The target was an Enterococcus FeoA-like domain-containing protein of the ferrous iron transport family, with the sequence: MKMAQTRASGTYKIDSLATTKEITAHLNDLGIRTGVEIVVVQKDRKGGILLHQGTRIALDERVMEQIDVTETQQQTIITSLDQLQVGESGKVNQIAAKGAVRRRLMDMGLTKNVHLEVVKLAPLGDPMEIRLRGYELSLRKQEAALVFVEKGVEA

The starting design was a 65-residue minibinder: QPKDNEVIVIVSSVEKDYVLNFLQFIKKNGPDASSFRFLKPKGKKLLSLADISKKQFNEFIEAFQ

The site centred on the target strand running from Thr55 to Asp60, which paired with the binder's first strand. On one side lay a target helix bearing Ile23, His26 and Leu30; on the other, target residues Gln42 to Ile49 met the binder's first helix. A target loop around Lys98 received the binder's N-terminal region. All structures and outcomes described here were computed, and none was measured experimentally.

## Mutant 1

Asn5→Leu/Glu6→Lys/Tyr18→Gln/Phe22→Gly ranked far lower than the starting design. The binder's Tyr18 had rested against target Asp60 and Arg62, and its Phe22 against target Ala58 to Asp60. Removing both rings was plausibly costly, but the complex could not be modelled reliably and no edit was isolated.

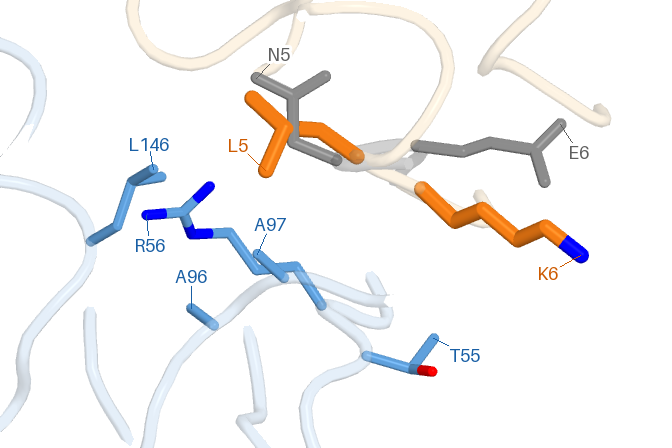
Asn5→Leu and Glu6→Lys near target Arg56 and Leu146, with old side chains gray, new ones orange and target residues blue. Dashes in these pictures mark polar contacts in a single prediction; the discussion ignores those that don't recur across predictions.

## Mutant 2

Ile8→Leu left predicted binding essentially unchanged. Leucine kept the backbone hydrogen bonds to target Arg56 and Ala58 and the packing against target Leu30, and also reached target Thr55. Either isomer seemed to suit this position.

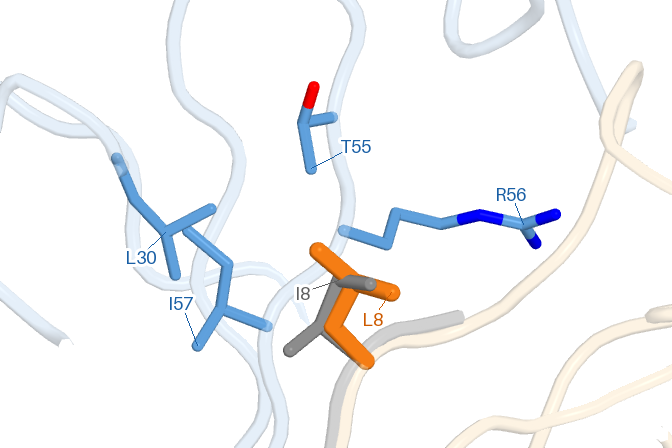
Ile8→Leu beside target Leu30 and Thr55.

## Mutant 3

Asn5→Tyr/Ser12→Lys/Leu39→Thr/Lys40→Thr underperformed the starting design in silico. No dependable binding geometry emerged. The binder's Ser12 had hydrogen-bonded to target Asp60 through both backbone and side chain, an arrangement a long lysine might not reproduce, although the other edits could also have been responsible.

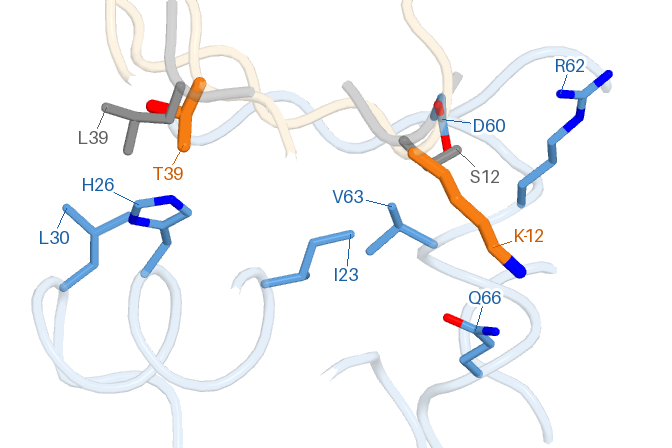
Ser12→Lys and Leu39→Thr with target His26, Asp60 and Arg62.

## Mutant 4

Leu39→Phe ranked level with the starting design. On the binder's second strand, the ring lay against target His26 as leucine had, while the neighbouring binder Lys40 lost its backbone hydrogen bond to that histidine. Extra hydrophobic bulk brought no evident benefit.

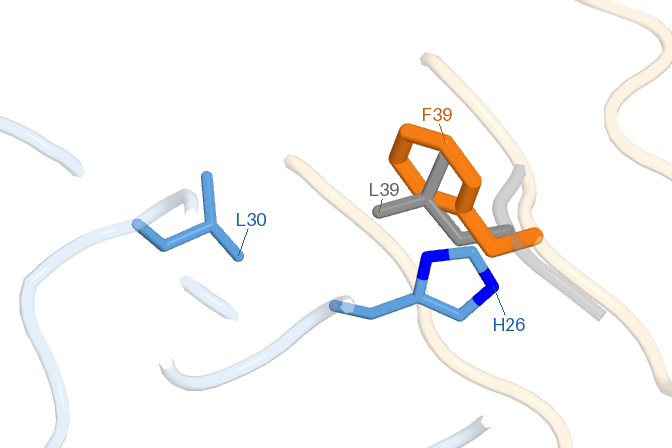
Leu39→Phe near target His26 and Leu30.

## Mutant 5

With Asp4→Lys/Ile10→Ser, predicted binding was far weaker, and the binder could not be placed with confidence. Its Asp4 had hydrogen-bonded to the backbone of target Ala100 and Val101 at the start of a helix, where negative charge is generally favored. Its Ile10 had nestled among target Ile23, Leu27 and Leu59. Either reversing the charge or making that nonpolar contact polar could explain the drop.

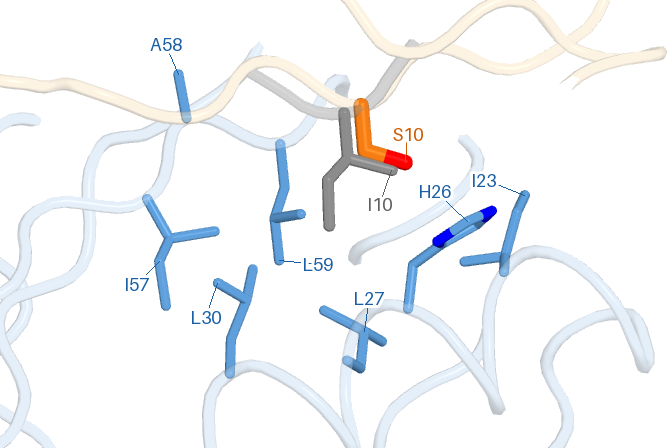
Ile10→Ser among target Ile23, Leu27 and Leu59.

## Mutant 6

Asn5→Val/Phe25→Tyr made no appreciable difference to the ranking. In the binder's first helix, tyrosine gained a hydrogen bond to the backbone of target Gly47 but gave up packing against target Lys46, Gly48 and Ile49. Valine still touched target Leu146, without the backbone bond to target Arg56. Gains and losses may have cancelled.

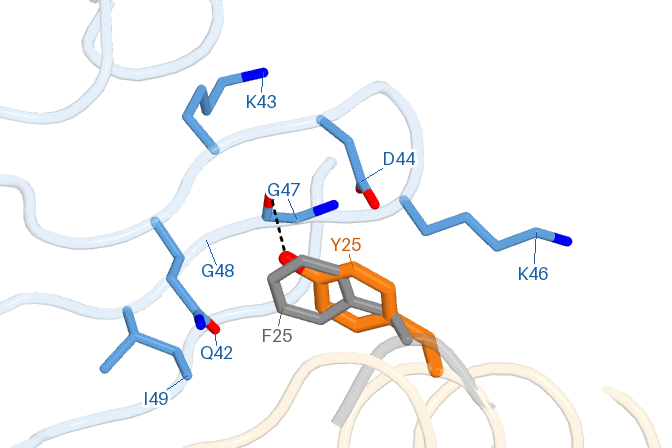
Phe25→Tyr near target Asp44, Gly47 and Ile49.

## Mutant 7

Ile10→Val/Pro41→Arg performed about as well as the starting design in silico. Valine no longer reached target Leu27, but it extended the strand pairing to target Asp60. Arginine, like the proline it replaced, only grazed target Glu22 and formed no salt bridge.

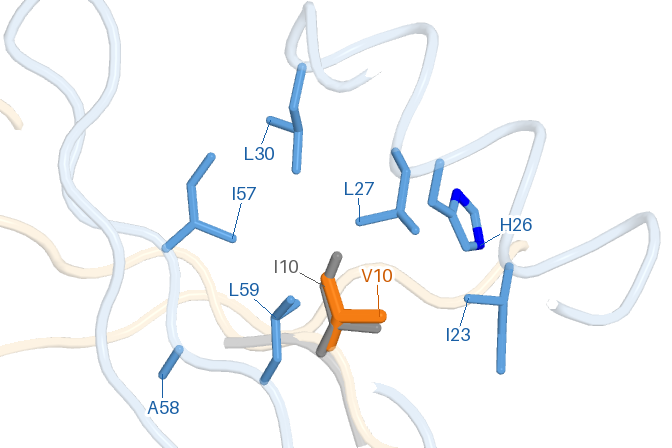
Ile10→Val with target Ile23, Leu27 and Leu59.

## Mutant 8

Ile8→Leu/Asn21→Asp gave much the same predicted binding as the starting design, which remained the running best. Leucine again reached target Thr55, and aspartate formed a salt bridge with target Lys46. Such surface ion pairs often barely repay the cost of shedding water, which may have applied here.

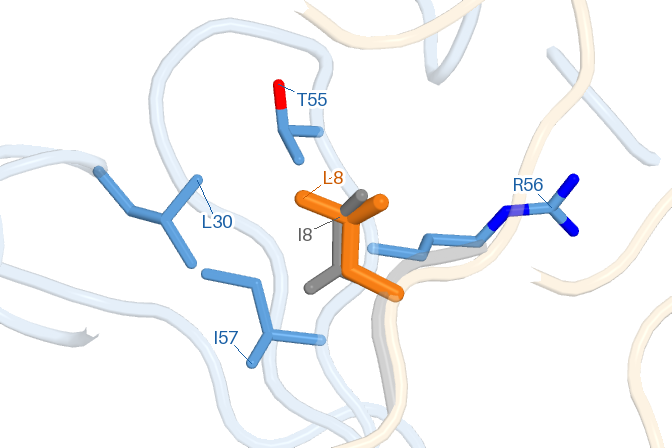
Ile8→Leu near target Leu30, Thr55 and Arg56.

## Mutant 9

Ile10→Val alone ranked higher and became the running best. Valine, also β-branched and suited to a strand, retained packing against target Ile23 and Leu59. Elsewhere, target Arg56 bonded to the side chain of binder Asn5 instead of its backbone, and also to the backbone of binder Asp32. The smaller residue may have let the strands settle together, a benefit that Pro41→Arg apparently offset in mutant 7.

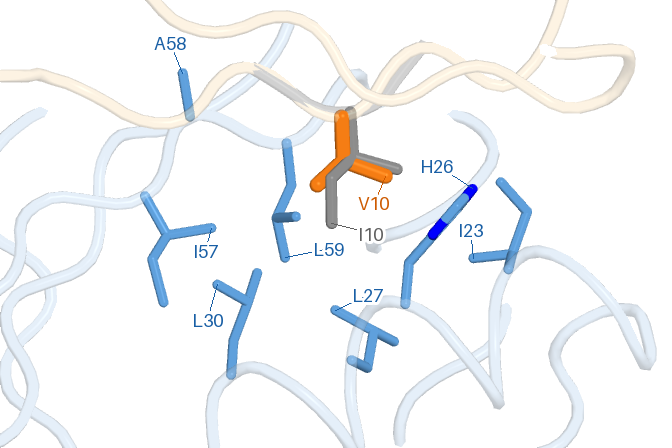
Ile10→Val beside target Ile23, Ala58 and Leu59.

## Mutant 10

Asp4→Glu/Pro31→Ile weakened predicted binding relative to the new running best. Glutamate preserved the hydrogen bonds to target Lys98 and Ala100, and isoleucine touched target Ile49 as proline had. These contacts did not explain the decline, though the newly acquired bonds to target Arg56 disappeared.

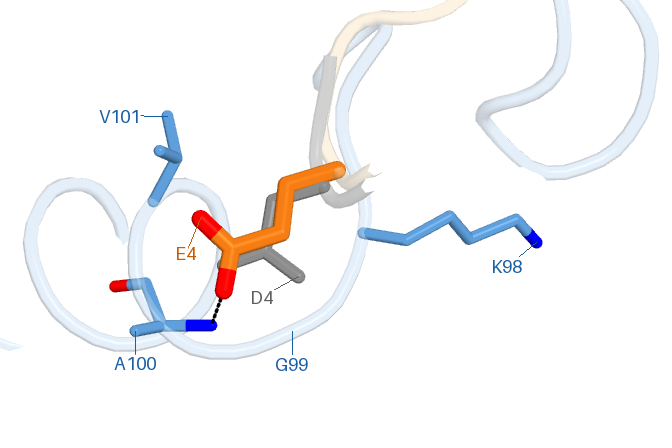
Asp4→Glu beside target Lys98 to Val101.

## Mutant 11

Phe22→Trp ranked lower than the running best. The larger ring still covered target Ala58 to Asp60 and also reached target Lys46 and Gly47. However, binder Phe25 lost contact with target Ile49, and binder Ile26 with target Ala58, suggesting that tryptophan wedged its helical neighbours away.

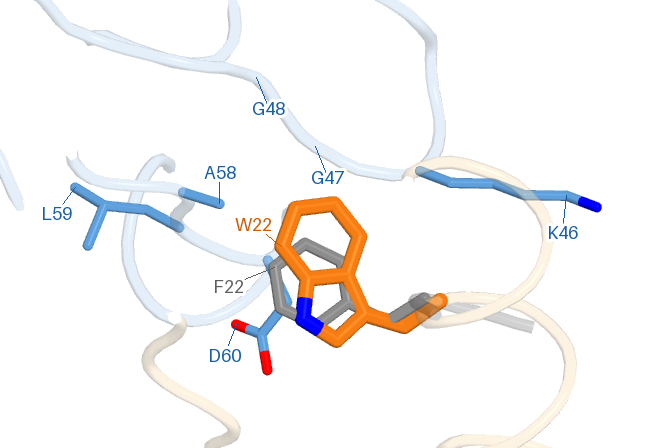
Phe22→Trp with target Lys46, Gly47 and Ala58 to Asp60.

## Mutant 12

In silico, Val10→Glu/Ser12→Thr underperformed the running best. Glutamate hydrogen-bonded to target His26 but placed a charge against nonpolar target Ile23 and Leu59, probably at a desolvation cost. Threonine kept serine's bonds to target Asp60, whereas binder Tyr18 lost its own bond to that residue and its packing against target Arg62.

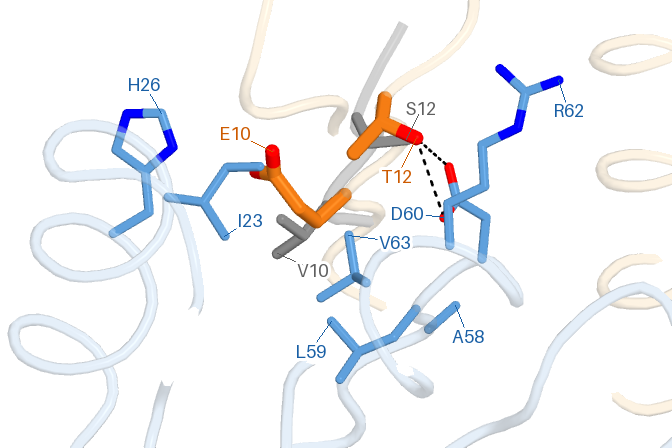
Val10→Glu and Ser12→Thr near target Ile23, His26 and Asp60.

## Mutant 13

Predicted binding was weaker with Leu39→Arg. Arginine stayed against target His26 and added a salt bridge to target Asp29, yet binder Asn5 parted from target Leu146 and binder Phe25 from target Ile49. Accommodating the long side chain may have shifted the binder.

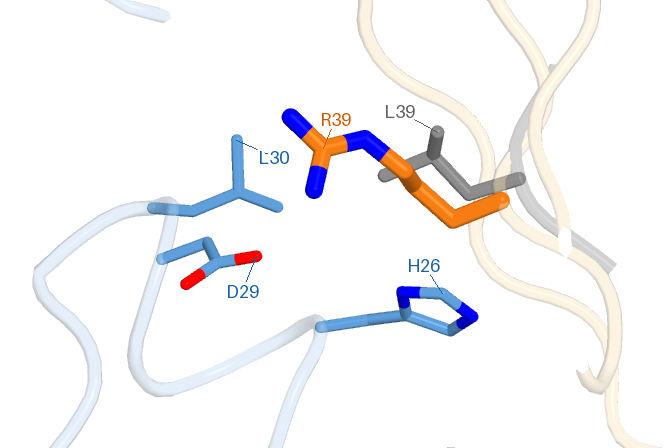
Leu39→Arg beside target His26 and Asp29.

## Mutant 14

Asn5→Met/Phe22→Asn ranked below the running best. Methionine kept contact with target Leu146 but bonded to target Arg56 only through its backbone. The new asparagine merely brushed target Asp60, where phenylalanine had covered a stretch of the strand. That lost packing was a likely, though unisolated, cause.

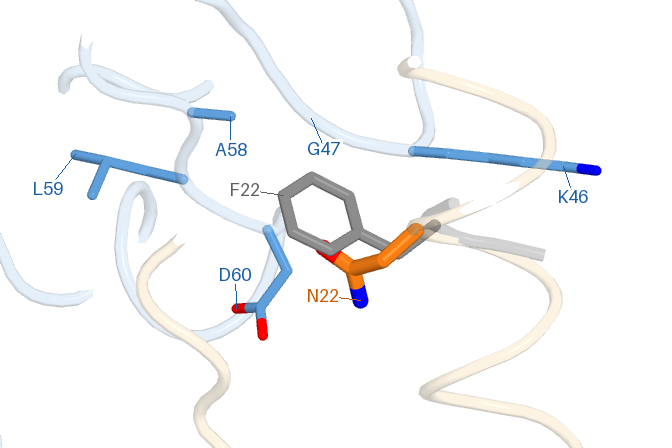
Phe22→Asn near target Ala58, Leu59 and Asp60.

## Mutant 15

Val9→Ala/Lys40→Phe/Ser48→Val/Phe64→Leu far outperformed the running best in silico and replaced it. None of the new residues made substantial target contact, and binder position 40 lost its backbone bond to target His26. Instead, binder Val10 paired with the backbone of target Asp60, and binder Leu46, in the third strand, settled against target Glu22 and Ile23. The benefit thus seemed indirect, perhaps arising from repacking within the binder, and could not be assigned to one edit.

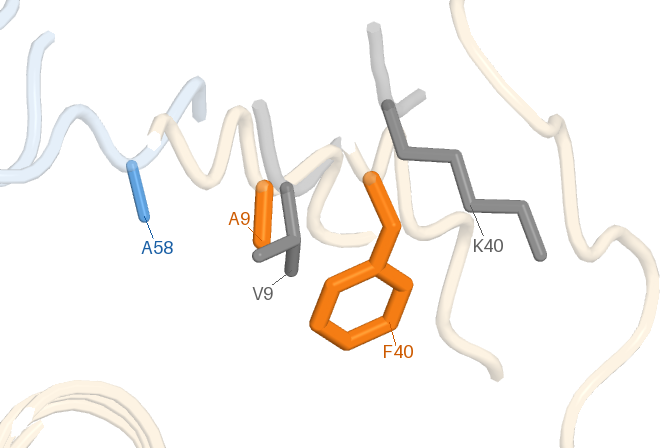
Lys40→Phe and Val9→Ala with target Ala58.

## Mutant 16

Asp4→Leu/Glu6→Gln/Ile8→Tyr/Leu46→Val ranked far lower than this running best. Binder Leu4 touched target Val101 but lacked aspartate's backbone bond to target Lys98, and the shorter binder Val46 fell away from target Glu22, Ile23 and His26. Tyrosine maintained the strand pairing and glutamine remained peripheral, so the losses at binder positions 4 and 46 were the likelier causes.

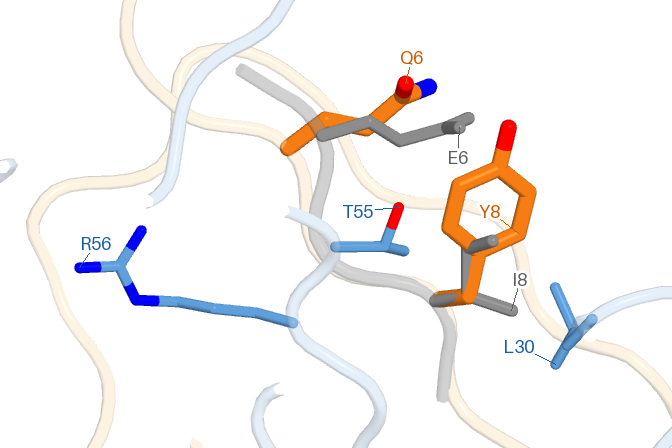
Ile8→Tyr and Glu6→Gln near target Leu30, Thr55 and Arg56.

## Mutant 17

Val7→Ile/Asp32→Ser/Lys44→Glu/Gln56→Lys had weaker predicted binding. Serine reduced a salt bridge with target Arg56 to a hydrogen bond, and binder Leu46 lost its hold on target Glu22 and Ile23, possibly because the new glutamate repelled the target's Glu22. Isoleucine packed as valine had, and binder position 56 stayed outside the interface.

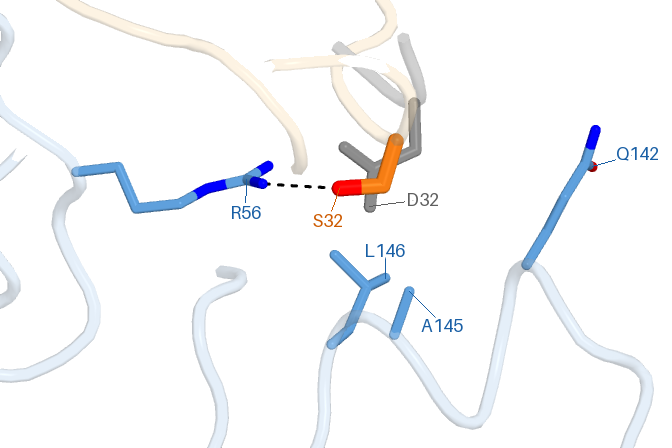
Asp32→Ser near target Arg56 and Gln142.

## Mutant 18

Asn29→Gln underperformed the running best in silico by a wide margin. Glutamine gained a backbone hydrogen bond to target Gln42 and reached target Ile49. However, binder Asn21, Phe25 and Leu46 lost packing against target Lys46, Gln42 and Glu22, respectively. One extra methylene apparently disturbed the fit across the site.

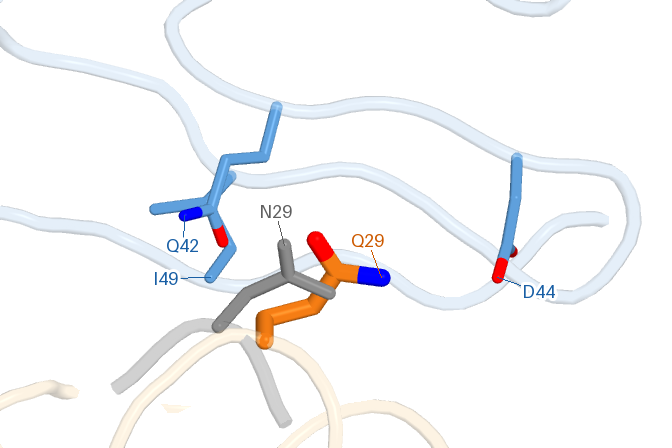
Asn29→Gln beside target Gln42 and Ile49.

## Mutant 19

Leu39→Ser/Lys45→Asn strengthened predicted binding, and both edits were kept. Serine replaced leucine's packing against target His26 with a hydrogen bond, and binder Val10 now touched that histidine too. Asparagine, like lysine before it, scarcely met target Glu22. The small hydroxyl group was therefore the likelier contributor, although it was not tested alone.

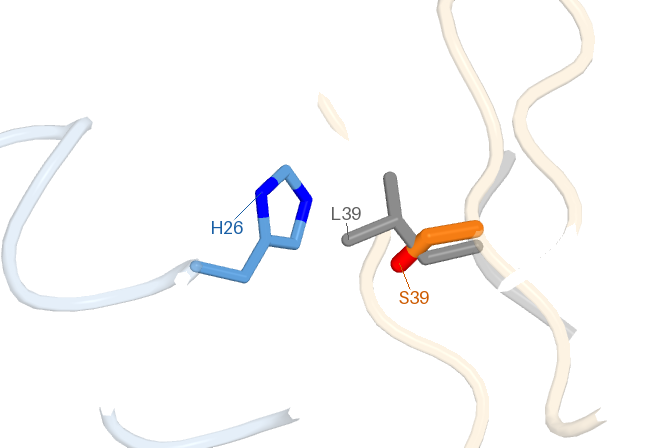
Leu39→Ser beside target His26.

## The resulting design

Mutant 19 was the best overall and ranked far higher than the starting design. It carried Val9→Ala/Ile10→Val/Leu39→Ser/Lys40→Phe/Lys45→Asn/Ser48→Val/Phe64→Leu, and its interface was predicted with confidence.

Its sequence was: QPKDNEVIAVVSSVEKDYVLNFLQFIKKNGPDASSFRFSFPKGKNLLVLADISKKQFNEFIEALQ

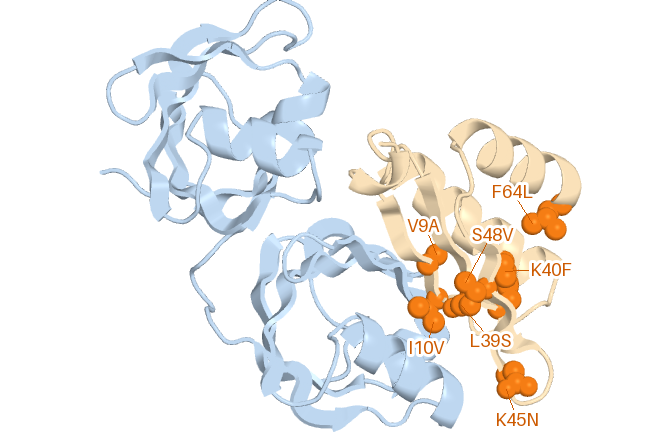
The final complex, with the target pale blue, the binder pale orange and side chains differing from the start as orange spheres.

The predictions favored a binder strand paired with target Arg56, Ala58 and Asp60, carrying isoleucine or leucine at position 8 and a compact valine at 10. Beside it, they favored aromatic residues at binder positions 18, 22 and 25, particularly phenylalanine at 22, and a leucine at 46 that reached the target helix. Short polar binder residues secured the edges: Asp4 at the target's Lys98 loop, and Ser12, Asn29, Asp32 and Ser39 at target Asp60, Gln42, Arg56 and His26, respectively.

They disfavored tryptophan at binder position 22, glutamine at 29 and arginine at 39, each of which gained local contacts while losing others. On less direct evidence from combined edits, they also disfavored polar residues at binder position 10, replacement of its Asp4 and removal of the first helix's aromatic rings.